A surface rich in lysine and arginine, with nonpolar side chains scattered among the charges, poses a double problem: a binder must cover the greasy parts without stranding the charged groups away from water. The target here is such a case, large ribosomal subunit protein uL29 from the Parcubacteria group. All structures and outcomes below are computed rather than measured, and reflect how a model judges the interface.

Target sequence: MKRDKVKELRSKSAEELEVITADLKEKLEKLNFDLKSGKTASIKDIRRIRKEIAVTLTVINEKKHD

Starting minibinder, 87 residues: GEIPSEEEREELLKEYLELGERGAKLIRRMAEKGIVSEELEFNYKFLRDLAEEVEEEGENDPELVEDLRDQLEVFKKIVERLEKRMQ

Computed backbone of the complex, before any changes:
Amino acid sequence: MKRDKVKELRSKSAEELEVITADLKEKLEKLNFDLKSGKTASIKDIRRIRKEIAVTLTVINEKKHD
Amino acid sequence: GEIPSEEEREELLKEYLELGERGAKLIRRMAEKGIVSEELEFNYKFLRDLAEEVEEEGENDPELVEDLRDQLEVFKKIVERLEKRMQ
């Protein structure tokens, strides 16, 4: 059973979420670089990270623009 | 079924063209007023990248087409919400 990721993100402060977003963006850059370099990289992991960033940004917006 | 039809894929790409243009216009309108939404811009870029991937590989990757469909729904909601705020 997978945890509800959105509920977890909503429990965090906007400041915490911005740190999480930055970490996810760094991971995304590494995965994209690995893919372009011909190393083993999962396109599915790249898409998963993109989705996670997108959701995190929505939650940040909810907290800042109520 | 499991593998999306060429007709379904083409319908999603047409929806992307319309919604993407709508989103790009919204980004420009907001910028004219000095407003930047990272949520809108990131999701726009994500949508664009998915559509490009579907054009090149969508017929052979049903998860990719499903991701495009999902992101179209997400992006539409973001655009609608922000359009209302700009009224």

Helices 2 and 3 of the binder face the target. Each round alters the parent sequence, meaning the best design so far. Residues belong to the binder unless marked as the target's.

Round 1 makes F46Y, and predicted affinity is lower. F46, on helix 2, rests against target R50 and K51. Tyrosine keeps both and reaches target A54, but E39 loses its hydrogen bond to target N61. Accommodating the hydroxyl may disturb the fit further along the helix.

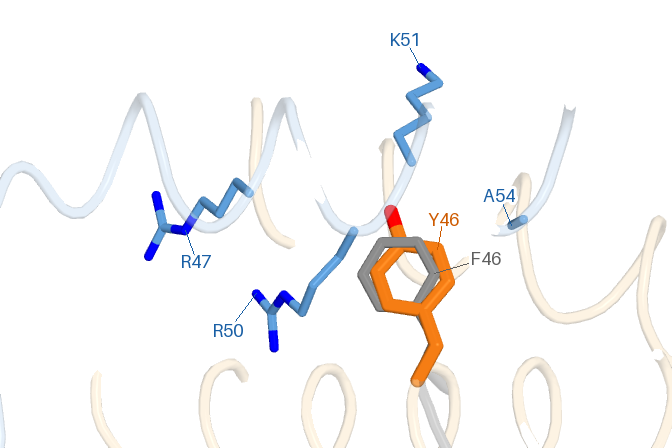
F46Y, with the old side chain gray, the new one orange, and target R47, R50, K51 and A54 blue. The close-ups each come from a single predicted structure, whose polar contacts are dashed; a bond that most other predictions lack is treated as absent in the text.

Round 2 combines E39Q, F42Q and D49F, and comes out far behind in the prediction. In the parent, E39 hydrogen-bonds to target T58 and N61, F42 covers target R50, I53, A54 and L57, and D49 grazes target R50. The variant cannot be placed reliably. Putting polar glutamine over a mostly nonpolar patch is a plausible cost, though the three changes cannot be separated.

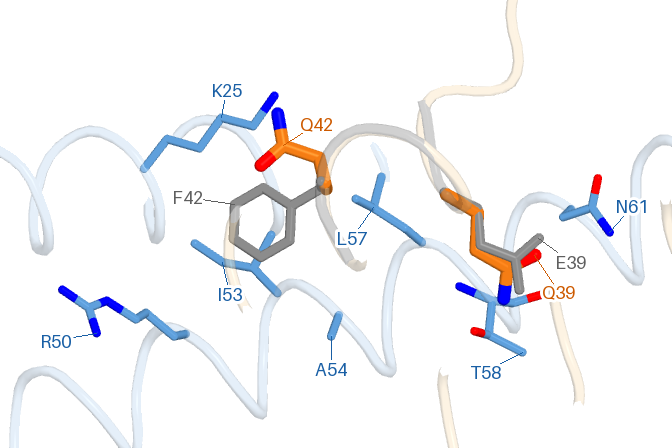
F42Q and E39Q laid onto the parent's pose, near target R50, I53, A54, L57, T58 and N61.

With F75L, round 3 comes out ahead in the prediction. Neither side chain at this helix 3 position keeps contact with the target, and E53 loses a salt bridge to target R50, so the contacts do not explain the gain. L75 enters the parent sequence.

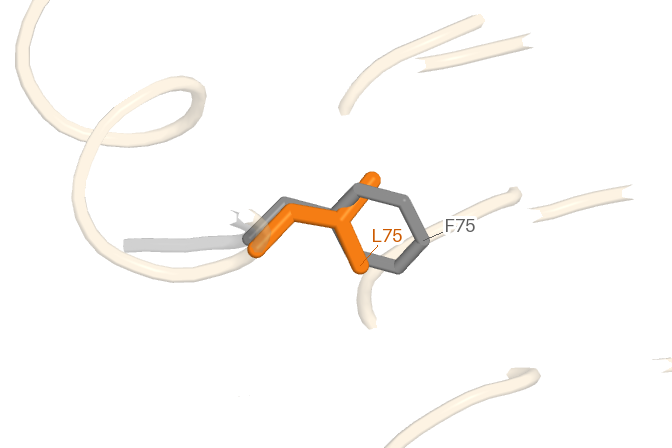
F75L, with no target residue near enough to draw.

Round 4 pairs F42L with E53K, and predicted affinity is much lower. No dependable complex emerges. Leucine offers less surface to the patch around target I53 and L57, while lysine puts a positive charge where E53 paired with target R47. Either could be responsible.

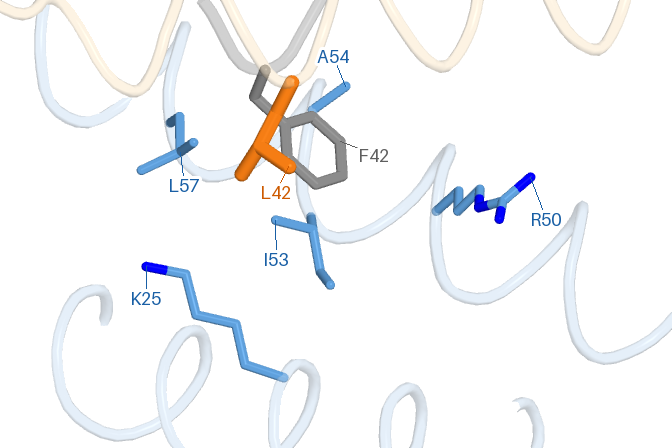
F42L among target K25, R50, I53, A54 and L57.

E39D and D70E leave round 5 far behind in the prediction. Aspartate, one methylene shorter than glutamate, loses the hydrogen bonds to target T58 and N61 and only brushes that surface. E70, on helix 3, gains a salt bridge to target K51, so lost reach at position 39 seems the likelier cause.

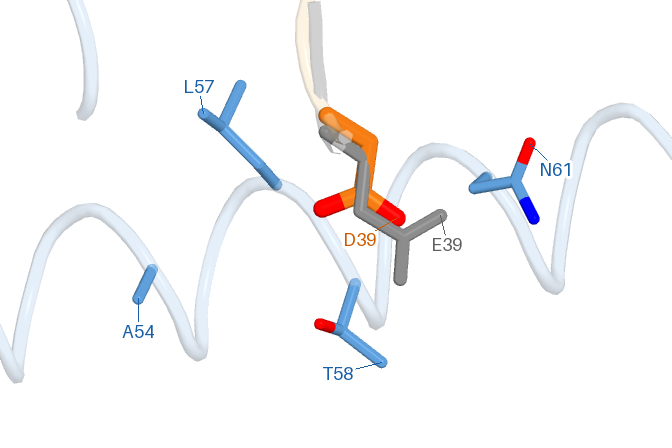
E39D opposite target A54, L57, T58 and N61.

In round 6, E53D lowers predicted affinity. The salt bridge to target R47 survives, but D67 no longer lies against target K51. The shorter acid may hold its partner only at some cost to nearby packing.

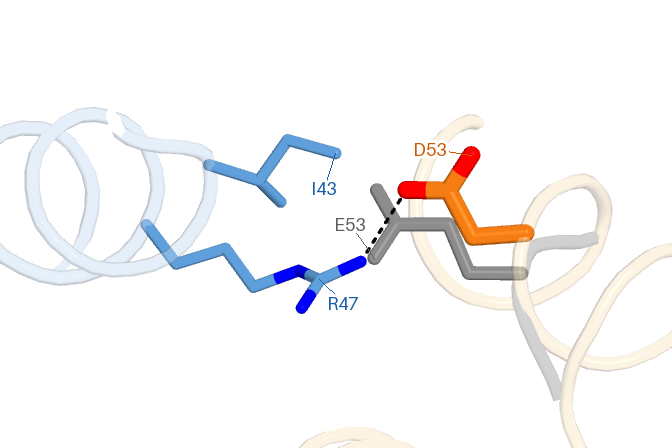
E53D beside target I43 and R47.

Round 7 brings E41D and Q71M, and predicted affinity is higher. Position 41 has no lasting target contact before or after. Q71 had none either, but methionine settles against target K51, whose hydrocarbon stem suits a flexible nonpolar neighbour. N43 now meets target A54 and hydrogen-bonds to its backbone, and F46 extends to target R47. The contacts suggest M71 as the cause without isolating it, and both changes are kept.

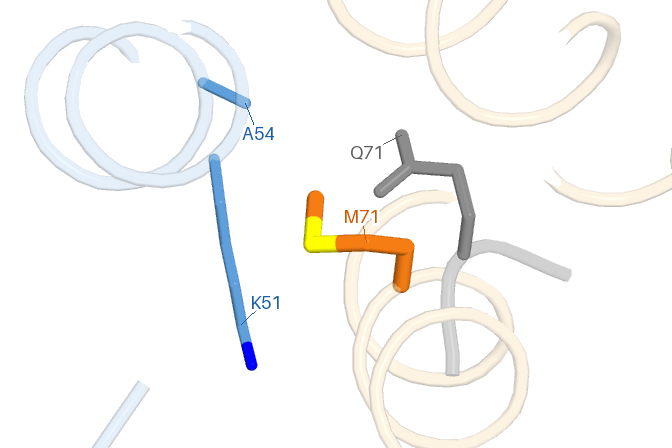
Q71M near target K51 and A54.

Round 8, with N43D and R85M, falls far behind in the prediction. The model finds no convincing arrangement. Asparagine can donate a hydrogen bond to the backbone of target A54, whereas aspartate cannot. Methionine likewise cannot replace the hydrogen bond from R85 to target H65, so either loss may matter.

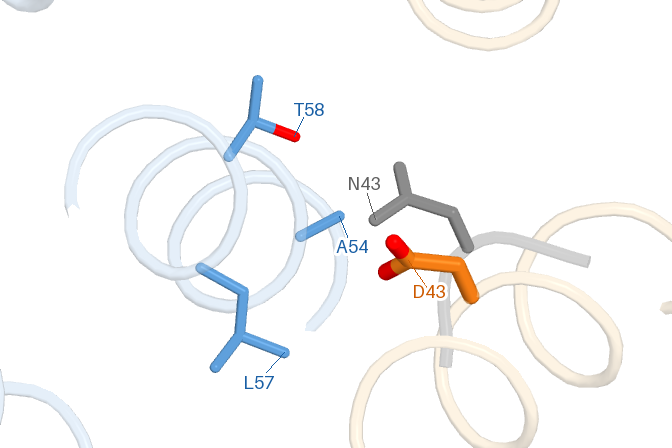
N43D laid onto the parent's pose, by target A54, L57 and T58.

After F46W and R85F in round 9, predicted affinity is much lower. Tryptophan touches target L28 and R50 but gives up target R47 and K51, and F85 leaves target H65. E53 regains its bridge to target R50, yet F42 slips off that arginine and N43 loses target A54. The indole may be too bulky here, although R85F could share the blame.

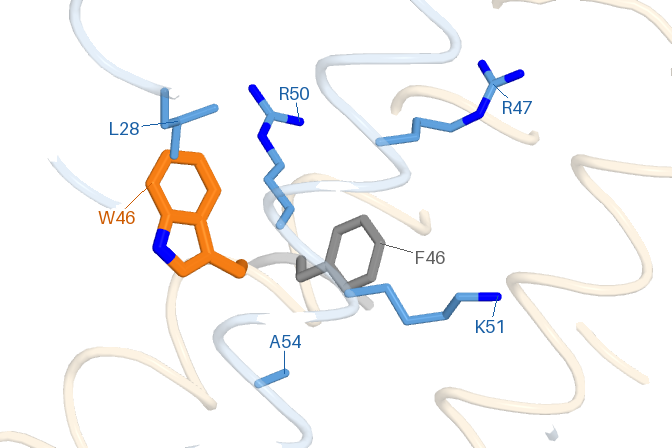
F46W among target L28, R47, R50, K51 and A54.

Round 10 makes D70E alone, and the prediction is essentially level, so the parent stays. In this parent D70 already pairs with target K51; glutamate keeps that bridge and drops a hydrogen bond to the backbone of target M1. This tolerance strengthens the case against E39D in round 5.

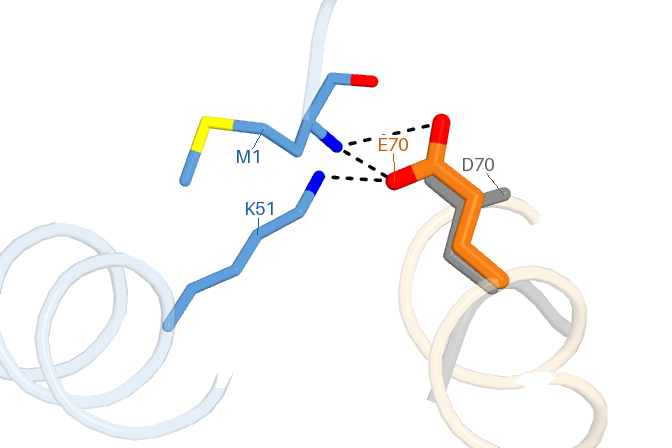
D70E with target M1 and K51.

Round 11 introduces E63D and L64W and comes out far behind in the prediction. Position 63 only skims the target in either form. L64 leaned on target R47, but tryptophan finds no stable partner. The binder shifts, gaining contacts with target A54 and V55 while E38 leaves target L57 and E39 leaves target T58. The large ring may not fit where leucine did.

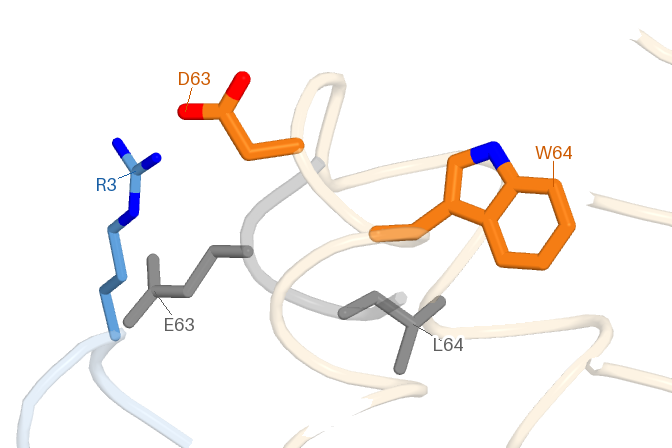
E63D and L64W near target R3, with the old binder laid onto the new pose.

K45N in round 12 leaves predicted affinity about unchanged. Both side chains only graze target R50, which suggests that the lysine's charge matters little. The parent is retained.

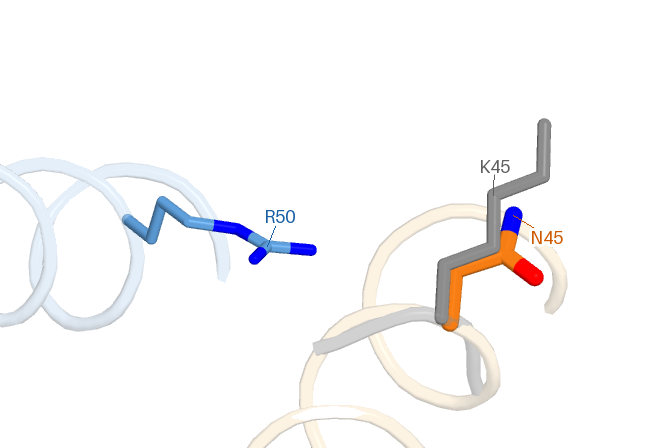
K45N beside target R50.

Round 13 joins E38V to F42L, and predicted affinity is far lower. The variant has no trustworthy placement. Valine cannot form the salt bridge that E38 made with target K25, and leucine again removes the ring over target I53, A54 and L57. Both variants carrying F42L fare badly, though neither tests it alone.

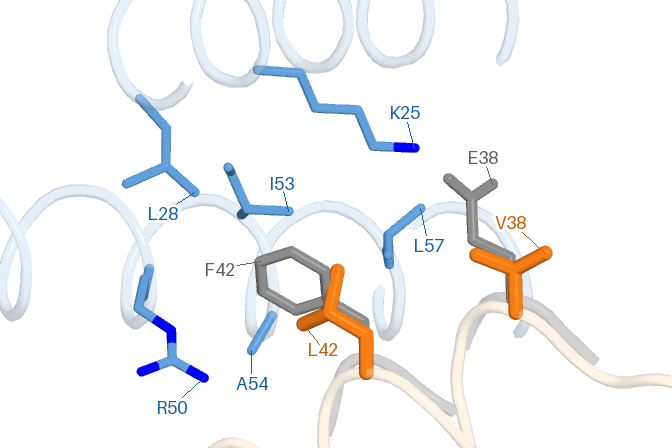
F42L and E38V facing target K25, L28, R50, I53, A54 and L57.

E39Q, D49N and D67Q put round 14 far behind in the prediction. Three acids become neutral amides, and the model cannot settle on a complex. In the parent, D49 pairs with target R50, D67 with target K51, and E39 accepts hydrogen bonds from target T58 and N61. Amides can still hydrogen-bond, so the missing charge is a likely explanation.

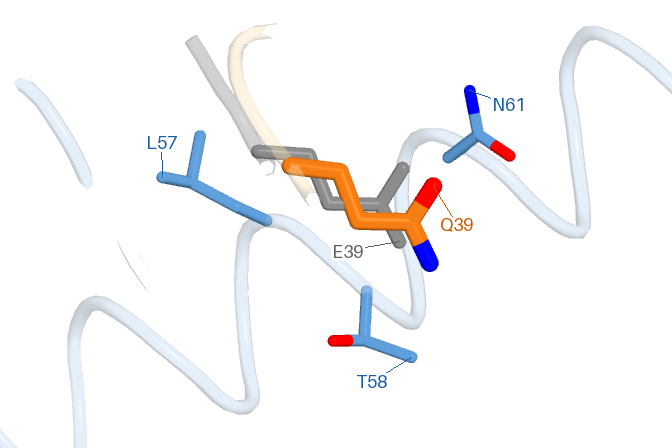
E39Q by target L57, T58 and N61.

Round 15 combines N43H, K45N and D70E, and comes out ahead in the prediction. Histidine preserves the packing and backbone hydrogen bond at target A54 and adds a hydrogen bond to target T58. N45 makes a backbone hydrogen bond with target R50, and E70 holds target K51, although the bonds from position 70 to target M1 and from R81 to target N61 disappear. Since K45N and D70E were each neutral alone, H43 is the probable contributor, perhaps with their help. All three pass into the parent sequence.

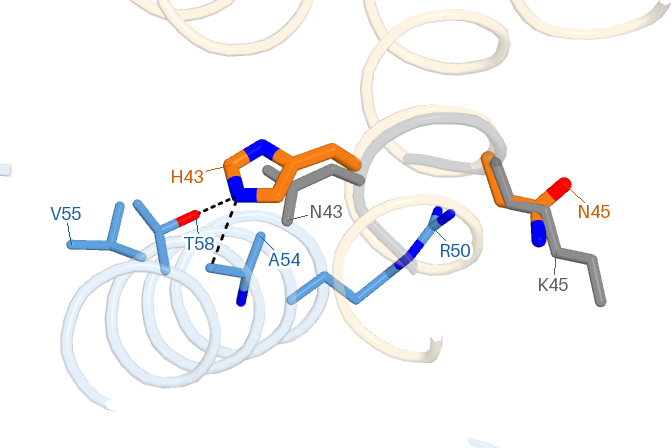
N43H and K45N with target R50, A54, V55 and T58.

Round 16 makes L50D and L64S, and predicted affinity is much lower. L50 scarcely reached target R47, while D50 forms a salt bridge with target K51. Serine, however, loses the packing of L64 against target R47. The binder moves, picking up other contacts but pulling E38 off target L57 and E39 off target T58. An added charge pair apparently cannot make up for replacing these leucines.

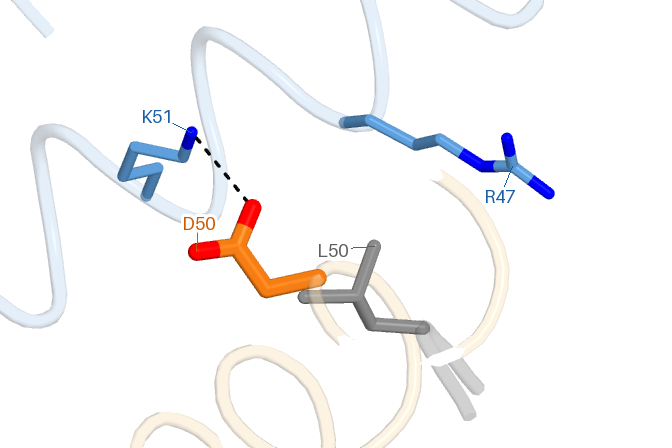
L50D near target R47 and K51.

With E39D, N45Y and M71K, round 17 lands far behind in the prediction. No reliable binding geometry is found. E39D shortens the acid that reached target T58, tyrosine adds bulk beside target R50, and lysine brings a positive charge to where methionine lay against target K51 and V55. Any of these could contribute.

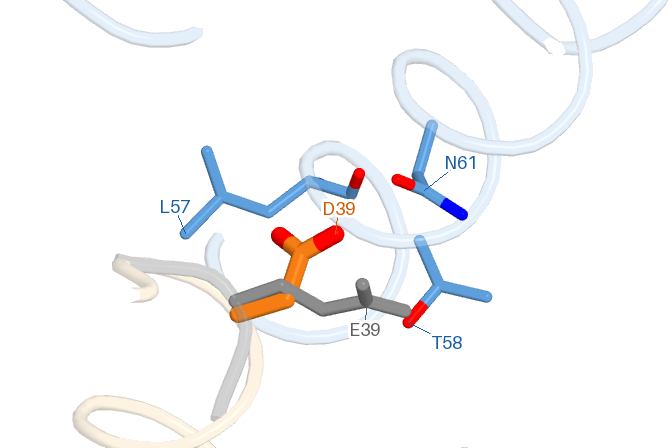
E39D laid onto the parent's pose, opposite target L57, T58 and N61.

The best design is the one from round 15, carrying E41D, N43H, K45N, D70E, Q71M and F75L. Its interface is modelled with confidence, and its predicted affinity is far higher than that of the start.

Final sequence: GEIPSEEEREELLKEYLELGERGAKLIRRMAEKGIVSEELDFHYNFLRDLAEEVEEEGENDPELVEDLREMLEVLKKIVERLEKRMQ

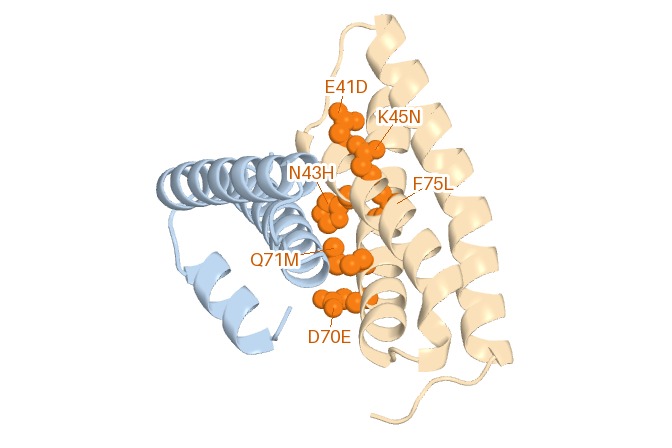
The final complex, with the target pale blue, the binder pale orange, and side chains that differ from the start as orange spheres.

The predictions favor a nonpolar centre surrounded by acids. On helix 2, F42 covers target I53, A54 and L57, and F46 lies along target R47, R50 and K51. Helix 3 adds medium-sized nonpolar side chains, L64 against target R47 and M71 against target K51 and V55. Around them, E38 pairs with target K25, D49 with target R50, E53 with target R47, and D67 and E70 with target K51. Glutamate's reach appears useful at 39 and 53, whereas either acid serves at 70. Position 43 suits a hydrogen-bond donor such as histidine, and leucine is preferred to phenylalanine at 75 for reasons the contacts do not reveal.

The predictions argue directly against tyrosine at 46 and aspartate at 53. Less certainly, because these changes came in groups, they also argue against shortening E39, neutralizing or reversing the interface acids, shrinking F42, placing tryptophan at 46 or 64, putting an acid at 43, and making positions 64 or 71 polar.